# Reshaping a nanobody against ribosomal protein L29

Our target is the 50S ribosomal protein L29 from Sharpea azabuensis: MSMIDCINHKNSKERRRAELMSEMNNDIEALWSMQMRLRKTEASSDILVMLSRAREQISIERRKIVAEMNKGANNK

Our starting binder is this nanobody: QVQLVESGGGLVQAGDSLRVSCAGSGFLFSLYAMGWFRQAPGKEREFVASISVSGNTNYADSVRGRFTISRDNAESMMYLQMNSLKPEDTAVYYCAAVNLPNPALRSAGQFDYWGQGTQVTVSS

Modelled complex:
Amino acid sequence: MSMIDCINHKNSKERRRAELMSEMNNDIEALWSMQMRLRKTEASSDILVMLSRAREQISIERRKIVAEMNKGANNK
Amino acid sequence: QVQLVESGGGLVQAGDSLRVSCAGSGFLFSLYAMGWFRQAPGKEREFVASISVSGNTNYADSVRGRFTISRDNAESMMYLQMNSLKPEDTAVYYCAAVNLPNPALRSAGQFDYWGQGTQVTVSS
Repeated sequence: MSMIDCINHKNSKERRRAELMSEMNNDIEALWSMQMRLRKTEASSDILVMLSRAREQISIERRKIVAEMNKGANNK
Repeated sequence: QVQLVESGGGLVQAGDSLRVSCAGSGFLFSLYAMGWFRQAPGKEREFVASISVSGNTNYADSVRGRFTISRDNAESMMYLQMNSLKPEDTAVYYCAAVNLPNPALRSAGQFDYWGQGTQVTVSS
């Protein structure tokens, strides 16, 4: 395995993480927008609670990824 | 350690334009929502503008159409372009940040980190 191959593998891994973070950020903000629209239509509290739980779980996973990204940045 | 440092404030005439900047360090800038708040003497700190992690912007009614918030994630910078300035815009302008994807940020209580502020004075 060449040195260039090692560099390309690292860059590809970093690109995939950035894409995941962008998708997760978009998903979280979309859930916020959906909740705001549902509140305007006086949707039931059950649906609003379910959406809040989904946002919380996605945010937990996001924080794990951010913590791993911070460790990588500090090690370089 | 999260640090936010504002710059670009100053004394200008009514009708002028001014750009204030916020430099972020000690955190992954692109993963934070950012905002501008201002405080005039004897008044409560008030919302000016926010920009979410995904780039959604919000503005206070008093500045909509005159101010533009933006960010440059590569340089870890946020900006506030202030056009058609009025004496009522005189205040200390604060940069704020929070690690939260939320497209509707408008309240000071929603932000965890704050800068020290930069003075903007608009004379008539």

The site is helical, running from target M21 to M36 and from R62 to N74, and mixes greasy side chains with polar and charged ones. Numbering is sequential along each chain, with no antibody scheme. Every structure and outcome here is computed, not measured. We call the best design so far the parent sequence, and each round mutates it.

## L28I/L100Q

We begin with binder L28 in CDR1 and L100 in CDR3. The starting design has no reliable pose, so their contacts are unknown. Computationally, the binder carrying L28I/L100Q compares favorably with the start, and it becomes the parent sequence.

Binder I28 rests against target M69, a good hydrophobic match, and its backbone hydrogen-bonds to N70. Q100 only grazes target R62. We cannot divide the credit.

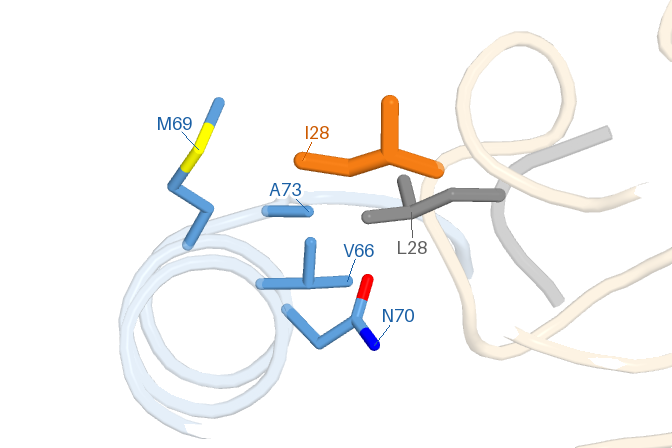
L28I near target V66, M69, N70 and A73, with the old side chain gray, the new one orange and target residues blue. In every panel, a dashed line is a polar contact in that particular model; some don't hold up in repeat predictions, and the text doesn't count them.

## L31V/S52Y

Binder L31, in CDR1, nestles against target M21, V66 and M69, with a backbone hydrogen bond to R62. S52, in CDR2, hydrogen-bonds to target E29. The L31V/S52Y variant is predicted to bind far less strongly than the parent sequence.

No dependable pose remains. Valine may fall short of the hydrophobic patch, tyrosine may crowd E29, or both.

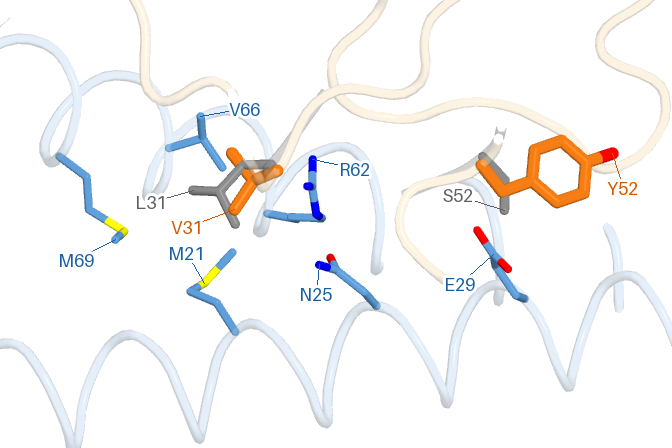
L31V/S52Y laid onto the earlier pose, near target M21, E29, V66 and M69.

## P101I

In CDR3, binder P101 touches target N25, I28, E29 and R62. Taken alone, P101I may well bind less tightly than the parent sequence, the prediction says.

Its placement becomes uncertain. Isoleucine is hydrophobic too, so proline's compact ring and backbone restraint probably matter.

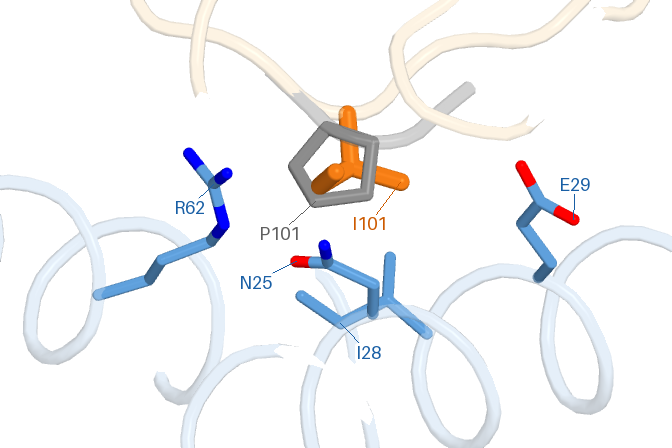
P101I beside target N25, I28, E29 and R62.

## P103D

Binder P103 lies against target E29 and W32. Following P103D, the modelled complex shows impaired binding.

The pose is unresolved. Prolines stack well on aromatic rings, and aspartate likely forfeits that while bringing negative charge near a glutamate.

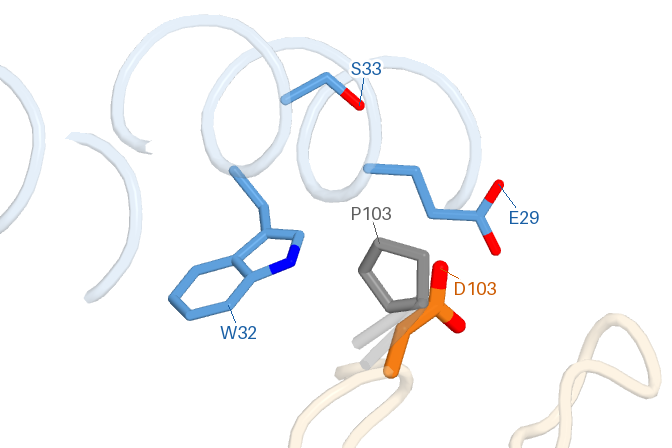
P103D beside target E29, W32 and S33.

## F27S/L31D

Binder F27, in CDR1, just brushes target N70, while L31 covers M21, V66 and M69. Computationally, the binder carrying F27S/L31D compares very unfavorably with the parent sequence.

We get no trustworthy pose. Burying aspartate in a greasy patch should be costly, though losing the F27 ring could also contribute.

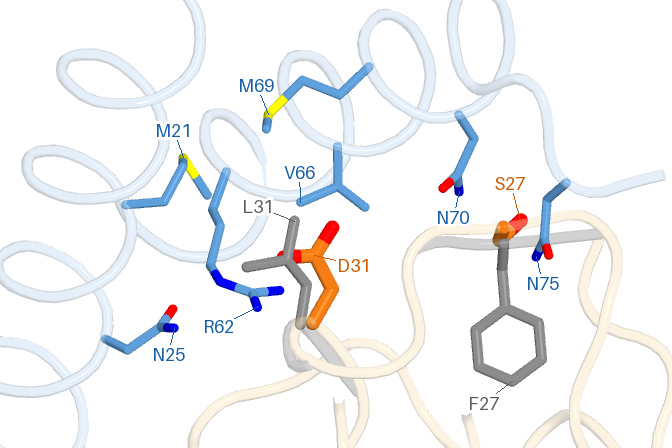
F27S/L31D laid onto the earlier pose, near target M21, V66, M69 and N70.

## V53M

Back in CDR2, binder V53 leans on target N25. It seems from the model that V53M binds less strongly than the parent sequence.

The binder has no settled position. Perhaps long, flexible methionine fits poorly where a short branched side chain sat.

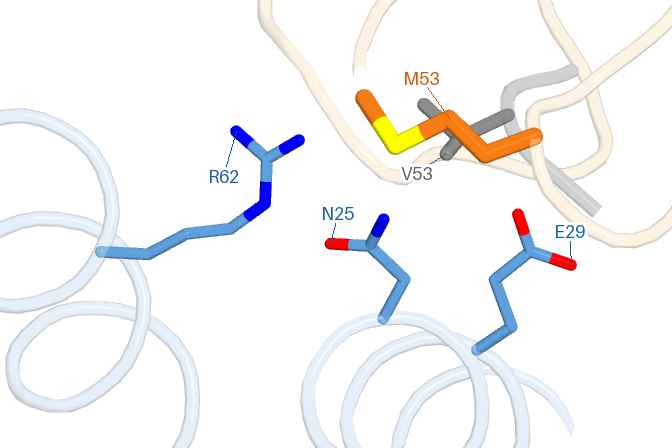
V53M beside target N25, E29 and R62.

## N102S

Binder N102 rests on target W32 and hydrogen-bonds to E29 through its backbone. On its own, N102S may well bind less tightly than the parent sequence, according to the calculation.

The pose is again doubtful. Serine could keep a backbone bond, but it plausibly offers the tryptophan too little surface.

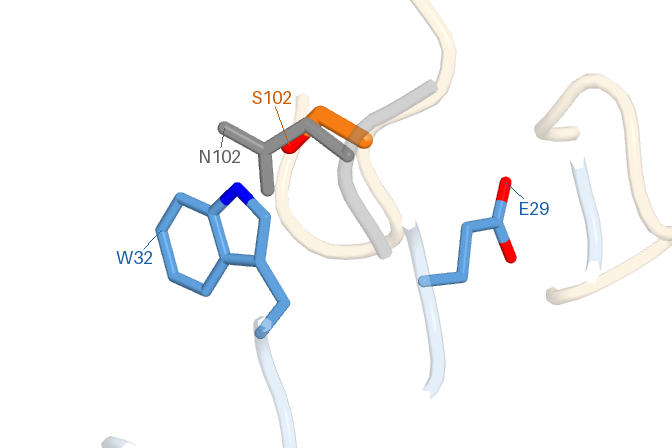
N102S beside target E29 and W32.

## G26R/F27K

In CDR1, binder G26 has no lasting target contact, and F27 only skims target N70. Following G26R/F27K, predicted binding is severely impaired.

No clear pose emerges, and such sparse contacts don't explain the loss. Glycine and phenylalanine may help shape the loop, or the added positive charges may be unwelcome.

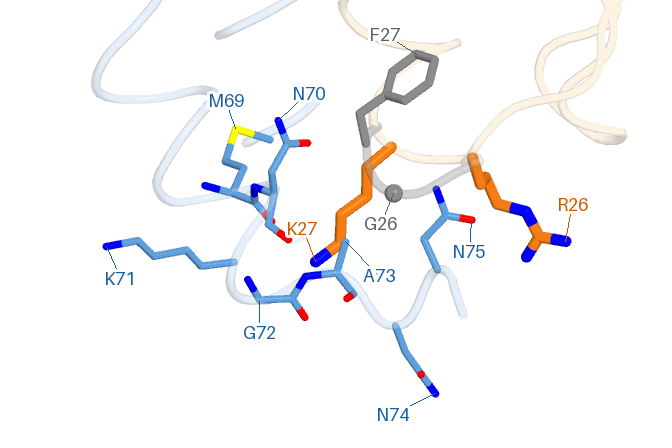
G26R/F27K laid onto the earlier pose, near target M69, N70, A73 and N74.

## V53L

We return to binder V53, against target N25, with leucine. Computationally, the binder carrying V53L compares unfavorably with the parent sequence.

It cannot be placed reliably. Leucine and methionine are both hydrophobic and both longer than valine, which suggests that space here is limited.

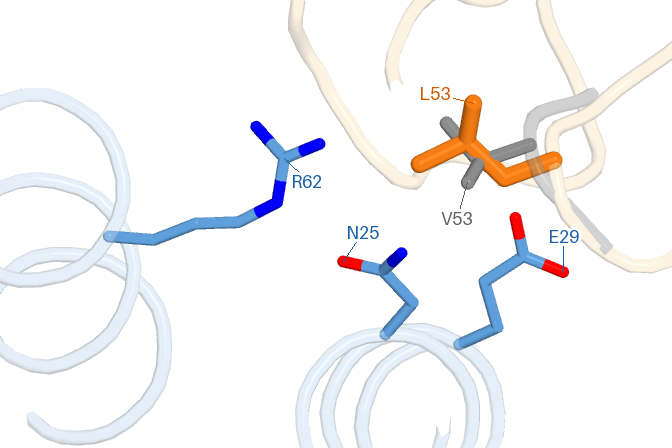
V53L beside target N25, E29 and R62.

## P101H

Now histidine replaces binder P101, amid target N25, I28, E29 and R62. It seems from the prediction that P101H binds much less strongly than the parent sequence.

There is no convincing pose. Like isoleucine, histidine is bulkier than proline and frees the backbone, and its polar ring may fit worse still.

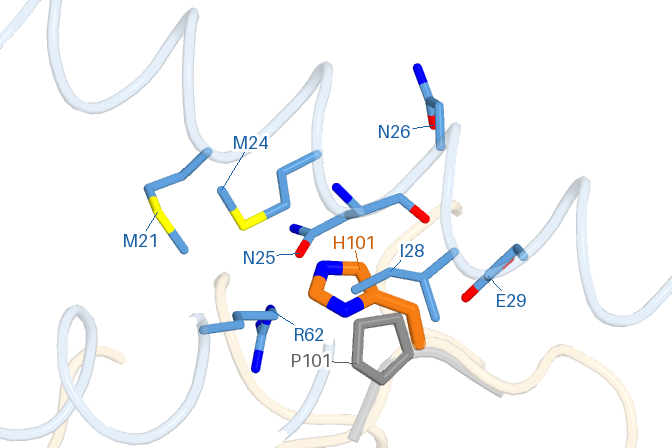
P101H laid onto the earlier pose, near target N25, I28, E29 and R62.

## L31F/N99S

Binder L31 sits on target M21, V66 and M69. N99, in CDR3, hydrogen-bonds to target R62 and touches V66. Computed together, L31F/N99S may well bind as tightly as the parent sequence, which we keep.

F31 preserves leucine's contacts, so the patch apparently accepts a larger hydrophobe. S99 loses target V66 but bonds to R62 through both side chain and backbone. Binder P101 gains a backbone hydrogen bond to target W32. Gains and losses may cancel.

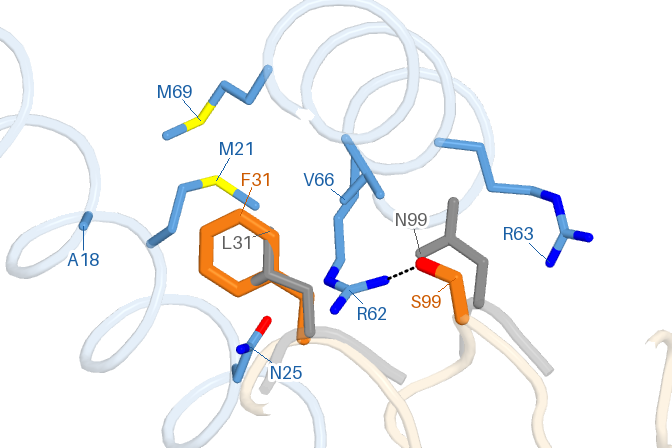
L31F/N99S near target M21, R62, V66 and M69.

## S54V

In CDR2, binder S54 hydrogen-bonds to target N26 and E29, with a further backbone bond to E29. Following S54V, the modelled complex shows improved binding, and this becomes the parent sequence.

Valine keeps the backbone bond and fits against target N25, N26 and E29. Even among polar residues, close packing can apparently outweigh hydrogen bonds that water could also supply.

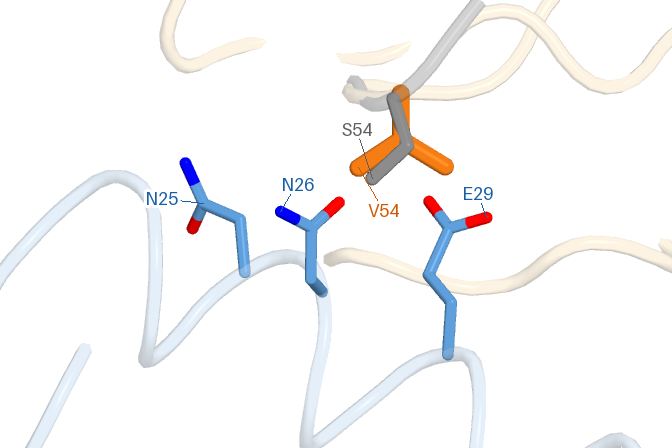
S54V beside target N25, N26 and E29.

## A104M

Binder A104, in CDR3, makes only glancing contact with target M36. Computationally, the binder carrying A104M binds comparably to the parent sequence, so alanine stays.

M104 does settle against target M36. The added contact may merely repay the cost of ordering a flexible side chain.

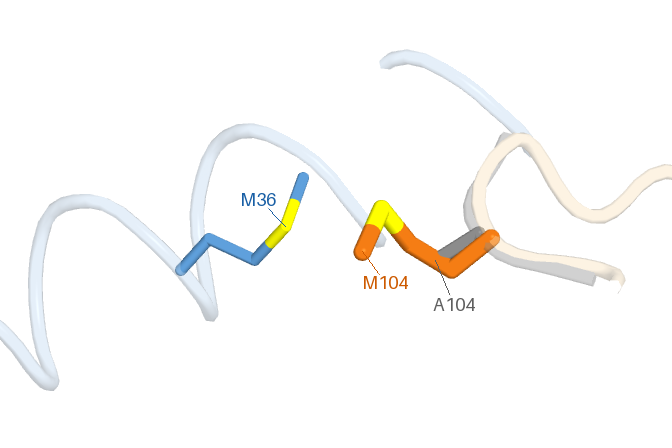
A104M beside target M36.

## S52H

Binder S52 hydrogen-bonds to target E29, and here we change it alone. The S52H variant is predicted to bind far less strongly than the parent sequence.

The pose becomes unreliable. Histidine can donate a hydrogen bond too, so size or geometry is the likelier problem, consistent with the earlier tyrosine variant.

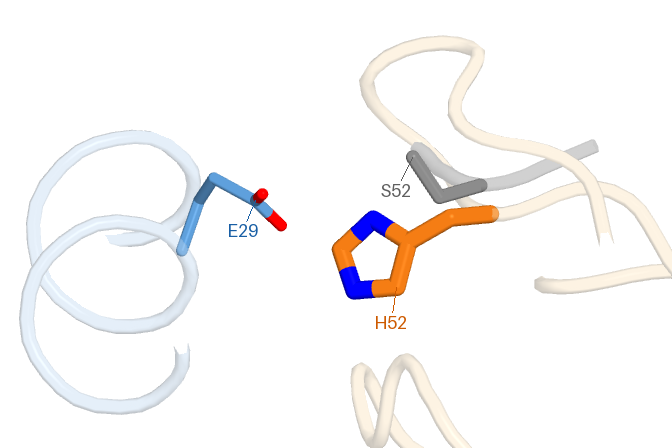
S52H beside target E29.

## F27M/V53M

Binder F27 grazes target N70. V53 touches target N25 and by now has a backbone hydrogen bond to E29. In the model, F27M/V53M may well bind less tightly than the parent sequence.

M27 finds no steady partner, and M53 keeps N25 but loses the E29 bond. Binder I28 releases target M69 and N70, and L31 releases V66, suggesting that CDR1 shifts. V53M alone hurt an earlier parent sequence, so we cannot single out F27M.

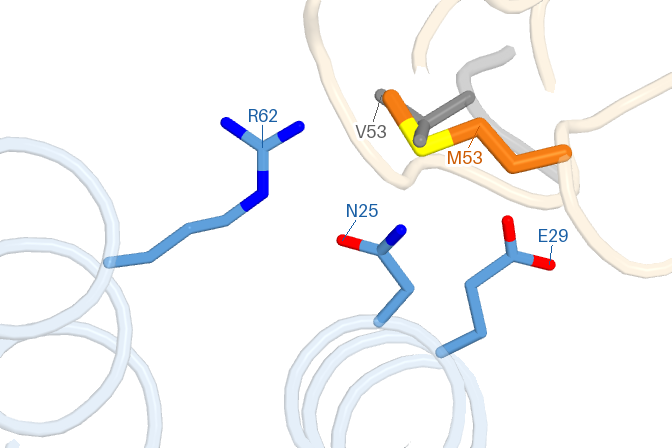
V53M beside target N25, E29 and R62.

## S52Y/P103R

Binder S52 bonds to target E29, while P103 lies against E29 and W32. Following S52Y/P103R, computed binding is heavily impaired.

No credible pose survives. Arginine might in principle pair with E29, but this variant also puts bulk at 52 and removes a proline, both previously unfavorable.

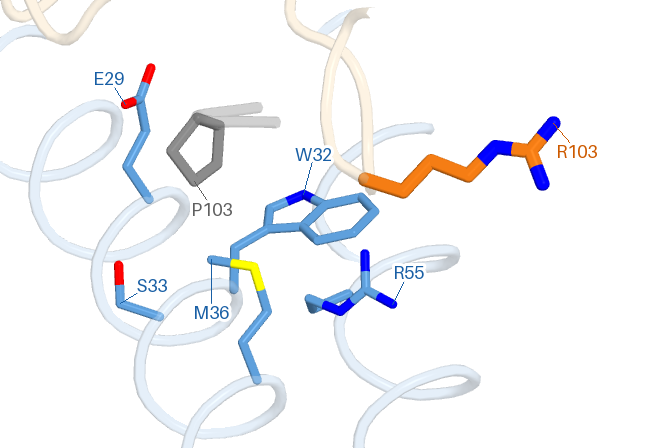
P103R laid onto the earlier pose, near target E29, W32, M36 and R55.

## Y32L

In CDR1, binder Y32 touches target V66 and hydrogen-bonds to N70. Computationally, the binder carrying Y32L compares favorably with the parent sequence and replaces it.

L32 has no persistent target contact, and binder N99 loses target V66. But binder F27 now lies against target V66 and N70. Removing the tyrosine may let that phenylalanine move in, an indirect benefit.

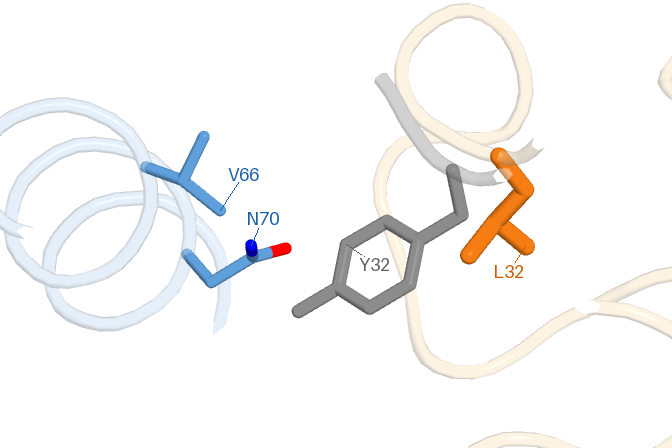
Y32L near target V66 and N70.

## T57I/N102H

Binder T57, in CDR2, makes no stable target contact. N102 rests on target W32, with its backbone bonded to E29. It seems from the model that T57I/N102H binds more strongly than the parent sequence, so we carry both forward.

I57 still has no steady partner. H102 loses the E29 bond but stays on W32, and binder P103 gains target M36. A ring may suit tryptophan better than asparagine or serine does, but neither mutation was tested alone.

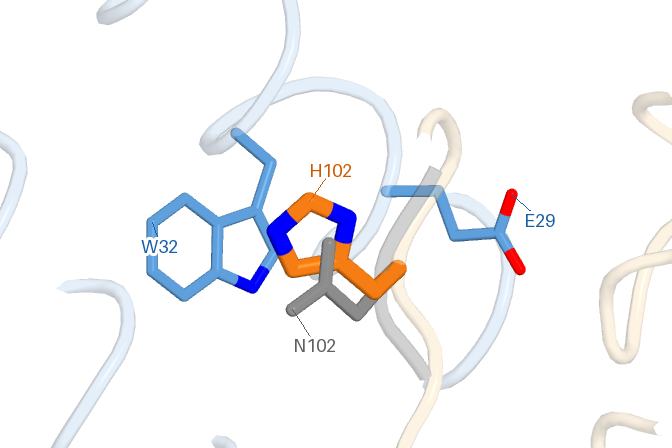
N102H beside target E29 and W32.

## What this target wants

The best design combines L28I, Y32L, S54V, T57I, L100Q and N102H: QVQLVESGGGLVQAGDSLRVSCAGSGFIFSLLAMGWFRQAPGKEREFVASISVVGNINYADSVRGRFTISRDNAESMMYLQMNSLKPEDTAVYYCAAVNQPHPALRSAGQFDYWGQGTQVTVSS

It is predicted to bind far better than the start, with moderate confidence in the interface.

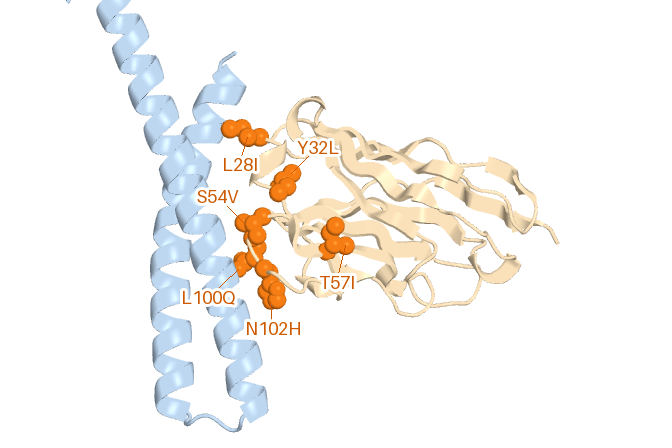
The final complex, with the target pale blue, the binder pale orange and side chains that differ from the start as orange spheres.

In CDR1, the predictions favor hydrophobic side chains: binder F27 on target V66 and N70, I28 on M69, N70 and A73, and leucine, or perhaps phenylalanine, at 31 on M21, V66 and M69. Leucine is preferred to tyrosine at binder 32.

In CDR2, they favor small residues. Binder S52 and N56 hydrogen-bond to target E29, as do the backbones of V53 and V54, whose side chains meet target N25.

In CDR3, they favor a hydrogen-bonding partner for target R62 at binder 99, and prolines at 101 and 103 flanking a residue broad enough to cover target W32, here histidine. Alanine at binder 104 suffices for target M36.

They disfavor rings at binder 52, longer side chains at 53, serine at 102 and replacing either proline. Variants adding charge at 26, 27 or 31 also fare badly, though only tested as paired mutations.